# Editing a minibinder against a YHS domain-containing protein

The target is a YHS domain-containing protein from Bacteroidota.

Target sequence: MKTIYGVMLFILIVGQAHGQSDDVRKKQYNVKNAVALGGYDAVSYFDGKPQEGASEFKTVYKGLVYEFVSQSNLTKFTANPGKYEPAYGGWCAFAMGESGEKVKVDPETYTILDGKLYLFYNFWGNNTLTDWKKNEKKLKEAGDRNWDKFVH

Starting binder sequence: MSREEFRRRMREFFEKMGAKERDIEPAIDIYDKLVETGILTEEEAEDVRHIVMFMSPEQKRNLEEILREA

Every structure and binding outcome here is computed rather than measured.

Mutant 1. Problem: Does I51M improve on the starting binder? Solution: Yes, predicted binding improves. Ile51, in binder helix 3, rests against target Trp124 and makes a backbone hydrogen bond to target Asn126. Methionine keeps only the Trp124 contact, so its unbranched side chain may simply fit better. This mutant becomes the parent sequence, the base for further edits.

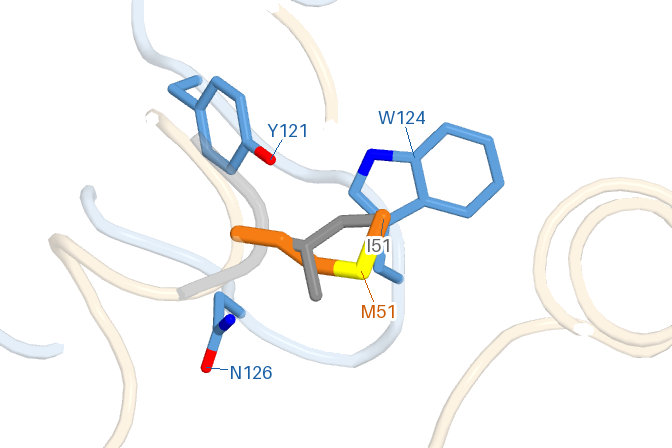
I51M beside target Tyr121, Trp124 and Asn126, with the old side chain gray, the new one orange and target residues blue. These views use one predicted model apiece and draw its polar contacts as dashes; only those that persist from model to model count as bonds in the text.

Mutant 2. Problem: Imagine the parent sequence with G18Q and M51D. How would affinity compare? Solution: Predicted affinity is far lower. Binder Gly18 previously grazed target Gly125 and binder Met51 lay against target Trp124, but this mutant cannot be placed reliably. Burying a charge beside tryptophan may be costly, as may losing a flexible loop glycine. Neither edit is kept.

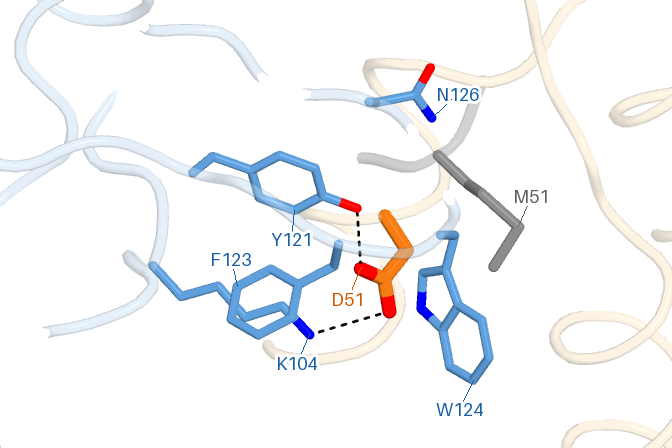
M51D with target Lys104, Tyr121 and Trp124.

Mutant 3. Problem: How does F54I change affinity? Solution: It is predicted to stay about the same. Isoleucine loses target Phe94 but still meets target Val103, Tyr121, Asn126 and Thr128, suggesting that this patch accepts a nonaromatic hydrophobic group. Phe54 stays in the binder.

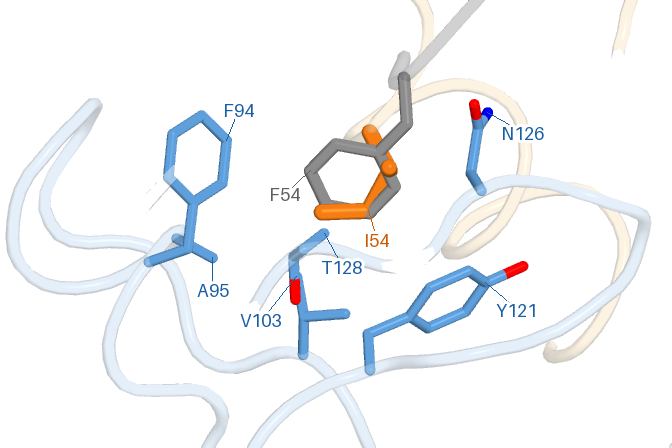
F54I with target Phe94, Val103 and Tyr121.

Mutant 4. Problem: True or false: Y31F with M51G changes binding very little. Solution: False; predicted binding improves greatly. Binder Phe31 reaches target Trp124, where tyrosine had no stable contact, while Gly51 only brushes that ring. Binder Phe14 and Met55 also close around it as Asp23 and Pro26 let go. Removing a side chain and a hydroxyl may open a hydrophobic pocket, though neither edit can be credited alone. Both enter the parent sequence.

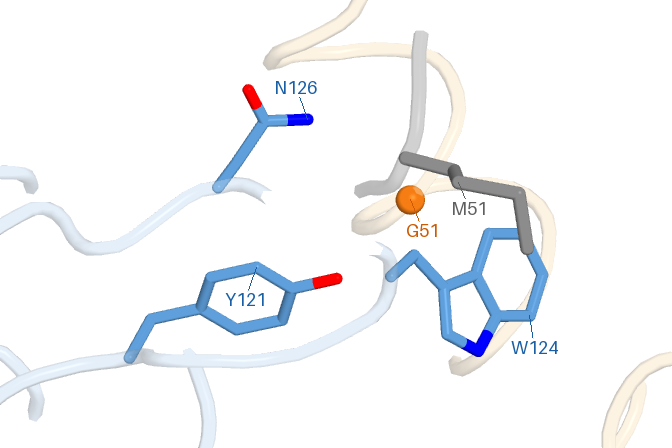
M51G with target Tyr121, Trp124 and Asn126.

Mutant 5. Problem: Is H50Q an improvement over the parent sequence? Solution: No, it is predicted to be on par. Histidine and glutamine both lean on target Val103, so the ring seems dispensable. The edit is set aside.

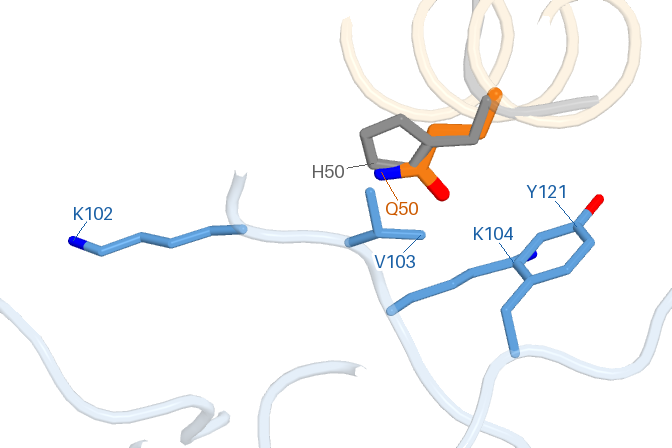
H50Q with target Val103, Lys104 and Tyr121.

Mutant 6. Problem: Suppose the binder gains M17H and A45R. How would affinity compare? Solution: Predicted affinity is higher. Binder residue 17 gives up target Trp124 and just grazes target Gly125, while residue 45 makes no lasting contact either way. A new salt bridge from binder Arg22 to target Glu108 may help, but the edited residues' own contacts do not explain the gain. Both edits are kept.

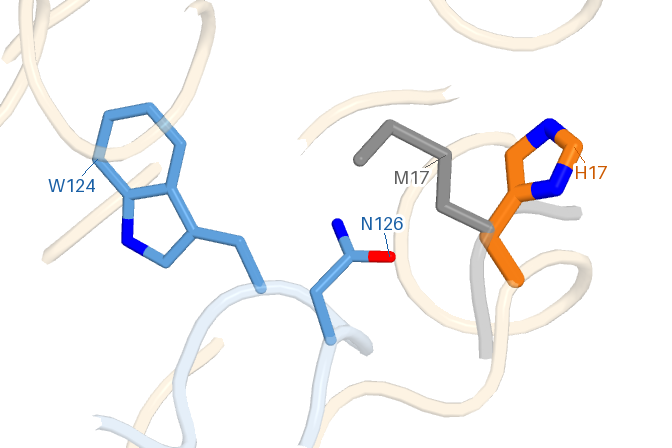
M17H with target Trp124 and Asn126.

Mutant 7. Problem: How do F14L and F54N change affinity? Solution: They are predicted to lower it sharply. Binder Leu14 loses target Trp124, and Asn54 retains only Asn126 of the target patch that phenylalanine covered, adding a hydrogen bond to it. Lost hydrophobic packing at either site could be responsible. Both edits are dropped.

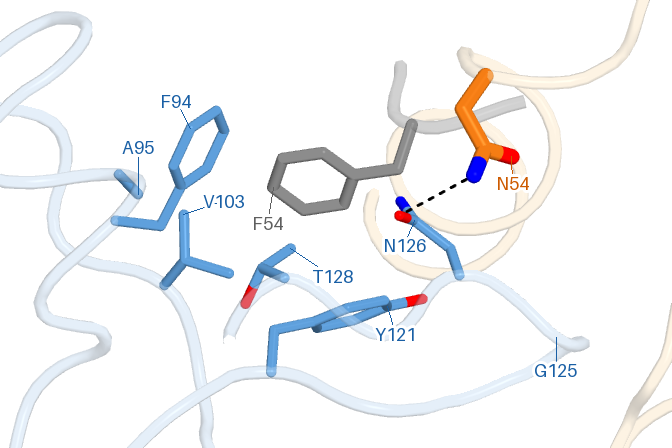
F54N with target Phe94, Val103, Tyr121 and Asn126.

Mutant 8. Problem: True or false: F54W changes binding very little. Solution: True, as modelled. Tryptophan keeps phenylalanine's partners, reaches target Ala95 and hydrogen-bonds to target Glu98. Losses elsewhere, including binder Met55 against target Trp124, may offset these gains. The parent sequence stands.

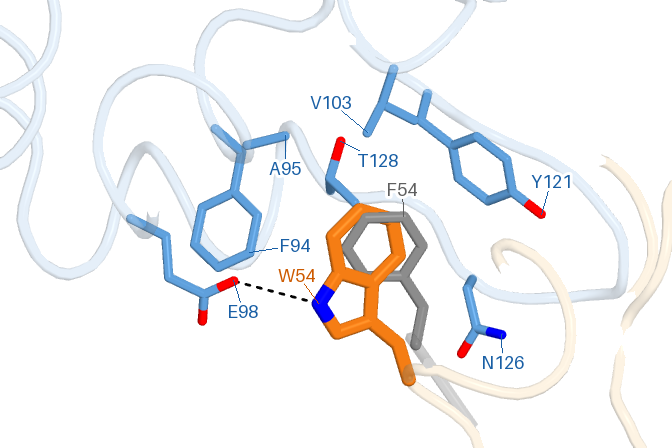
F54W with target Phe94, Ala95, Glu98 and Tyr121.

Mutant 9. Problem: Does M53L improve on the parent sequence? Solution: No, predicted binding is on par. Methionine skims target Glu101 and Val103, and leucine skims only Glu101, so little seems to be at stake. The binder keeps Met53.

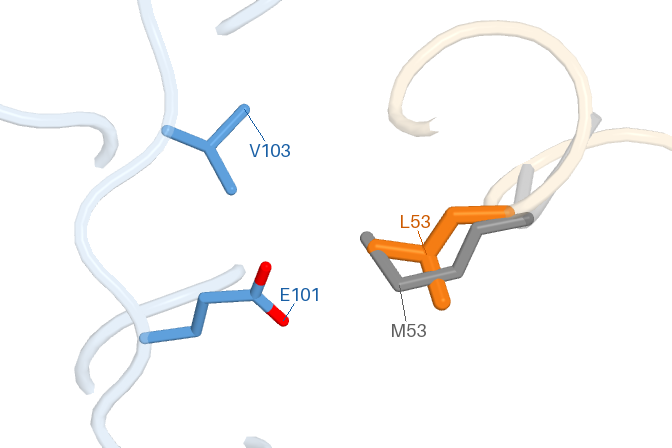
M53L with target Glu101 and Val103.

Mutant 10. Problem: Imagine a mutant differing only by H50Y. How would affinity compare? Solution: Predicted affinity is comparable. Tyrosine trades a hydrogen bond to target Glu101 for one to the backbone of target Lys102, and adds target Lys104 and Tyr121 to its Val103 contact. The extra packing brings no evident benefit, and the edit is not kept.

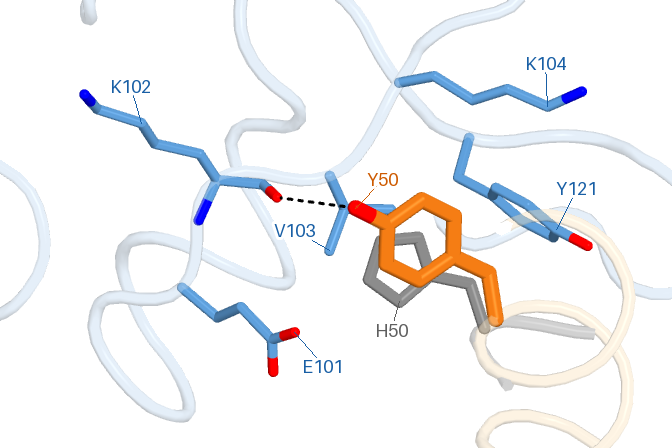
H50Y with target Glu101, Lys102, Val103 and Tyr121.

Mutant 11. Problem: How do I28V, H50Q and N62D change affinity? Solution: They are predicted to raise it. Binder Gln50 stays on target Val103 but loses histidine's hydrogen bond to target Glu101, which binder Met53 now presses against. Binder residues 28 and 62 have no stable target contact before or after. H50Q alone was neutral in an earlier parent sequence, so the other edits may act indirectly; the contacts leave the cause unclear. All three carry forward.

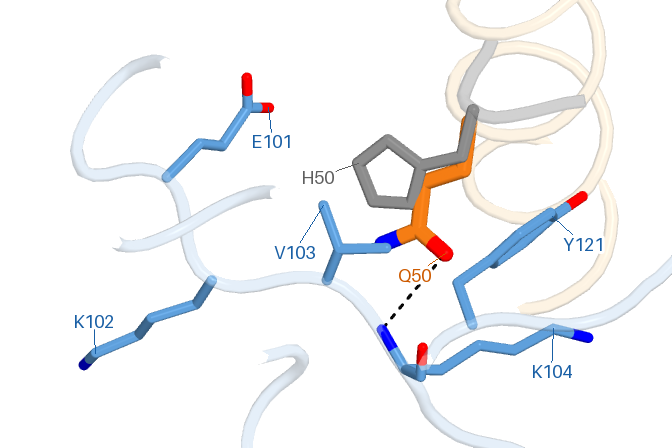
H50Q with target Glu101, Val103 and Tyr121.

Mutant 12. Problem: True or false: D23N, F31M and R49K together change binding very little. Solution: False; predicted binding deteriorates. Binder Asn23 engages target Asn122 and Phe123, which aspartate only brushed, and binder Met31 still meets target Trp124. However, binder Lys49 loses arginine's salt bridge to target Glu101, and binder Ala19 leaves Trp124. These losses, or the missing ring at position 31, may outweigh the gains. The edits are discarded.

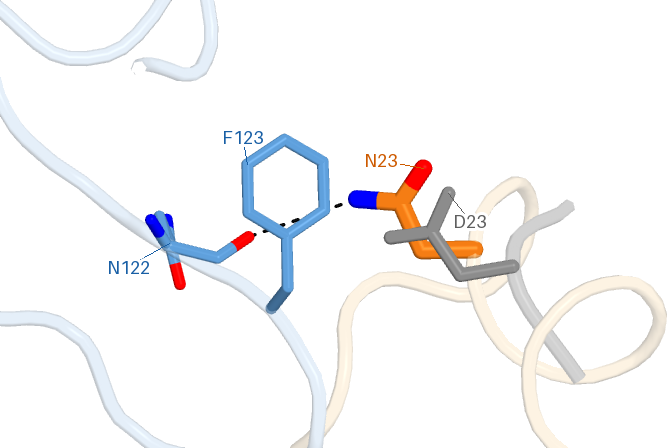
D23N with target Asn122 and Phe123.

Mutant 13. Problem: Is the mutant with Q50K, F54Q and Q59N an improvement? Solution: No, it is predicted to be a large step backward. No reliable binding arrangement emerges, so its contacts are unknown. A polar replacement for binder Phe54 plausibly suits the hydrophobic patch poorly, though the other edits could disturb contacts with target Val103 and Asn126. None is kept.

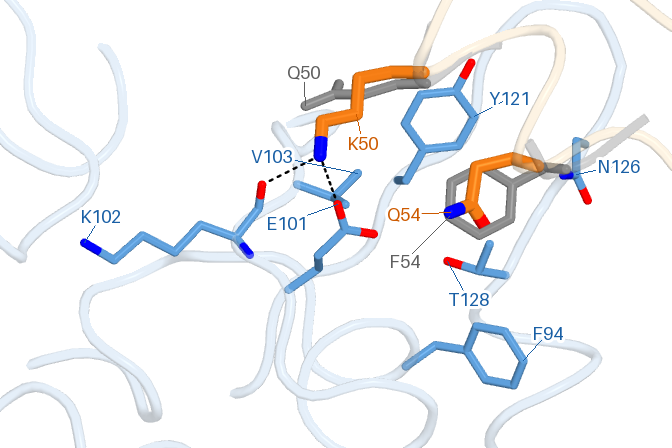
F54Q and Q50K with target Phe94, Val103 and Tyr121.

Mutant 14. Problem: Picture the parent sequence with F14W, G18L and Q50T. How would affinity compare? Solution: Predicted affinity is much lower. The edited positions keep their respective target neighbors, Trp124, Gly125 and Val103. Yet binder Arg22 loses its salt bridges to target Asp106 and Glu108, and binder Lys20 loses its hydrogen bond to target Asn122. Added bulk may displace the binder loop. The parent sequence is unchanged.

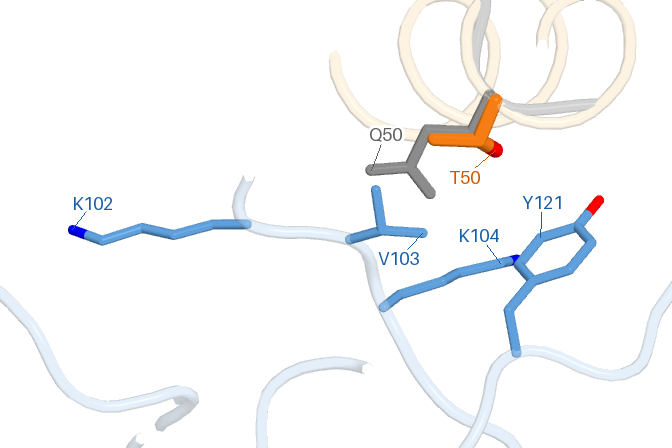
Q50T with target Val103, Lys104 and Tyr121.

Mutant 15. Problem: How does Q59H change affinity? Solution: It is expected to lower it. Gln59, in binder helix 4, hydrogen-bonds to target Asn126, which histidine hardly reaches. The flexible amide probably offers better bonding geometry, and it is retained.

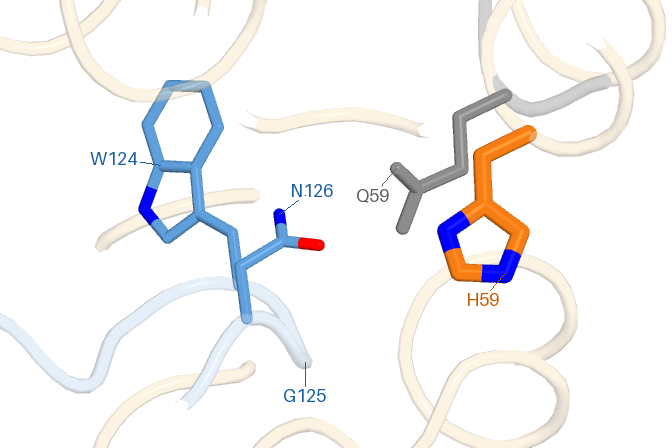
Q59H with target Trp124, Gly125 and Asn126.

Mutant 16. Problem: True or false: F14L with A19L changes binding very little. Solution: False; predicted binding deteriorates badly. Binder Leu14 again loses target Trp124. Binder Leu19 touches that ring as alanine did, but nearby Lys20 and Arg22 lose their links to target Asn122 and Glu108. An underfilled pocket or a crowded loop could explain the result. Both edits are dropped.

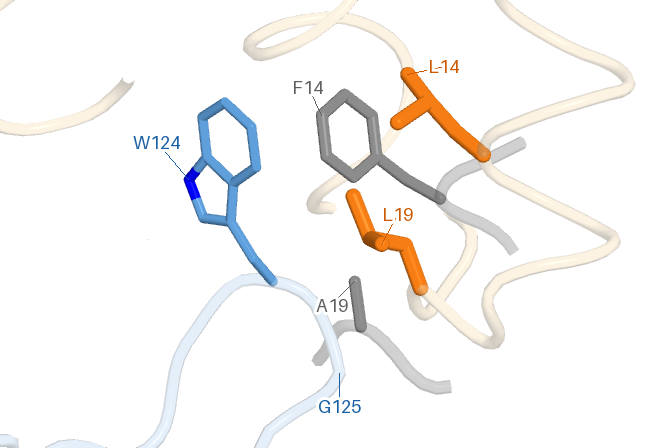
A19L and F14L with target Trp124 and Gly125.

Mutant 17. Problem: Is E43K an improvement over the parent sequence? Solution: No, it is predicted to be on par. Binder Glu43 has no stable partner, and lysine brings a like charge near target Lys104, a repulsion that water may screen. The edit is not adopted.

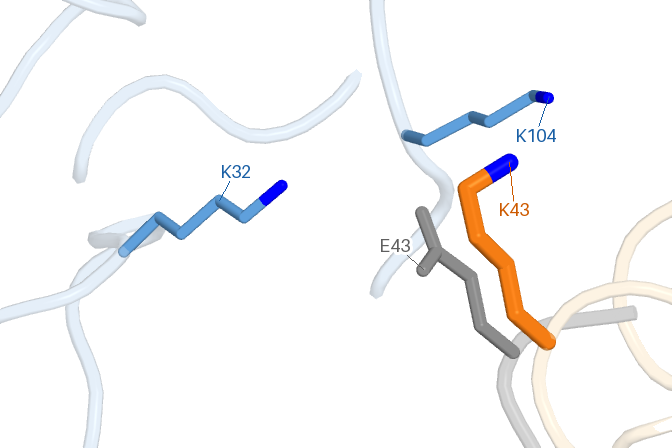
E43K with target Lys32 and Lys104.

The best design is mutant 11, predicted to bind far better than the start. It carries M17H, I28V, Y31F, A45R, H50Q, I51G and N62D.

Final sequence: MSREEFRRRMREFFEKHGAKERDIEPAVDIFDKLVETGILTEEEREDVRQGVMFMSPEQKRDLEEILREA

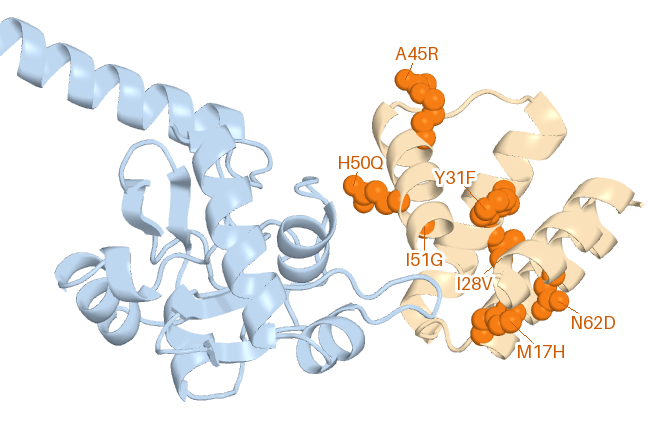
The final complex, with the target pale blue, the binder pale orange and side chains that differ from the start as orange spheres.

The predictions favor a hydrophobic pocket around target Trp124, lined by binder Phe14, Ala19, Ala27, Phe31 and Met55, with Gly51 apparently leaving room. They also favor a large hydrophobic residue at binder position 54 against target Val103 and Tyr121, where phenylalanine, isoleucine and tryptophan all serve. Binder position 50 accepts histidine, glutamine or tyrosine.

Around this core, the favored binder sets positive Lys20, Arg22 and Arg49 against target Asp106, Glu108 and Glu101, negative Asp47 against target Lys104, and the Gln59 amide against target Asn126. The predictions disfavor histidine at binder position 59. On the less certain evidence of combined edits, they also argue against leucine at 14, bulkier residues at 18 and 19, aspartate at 51 and polar amides at 54.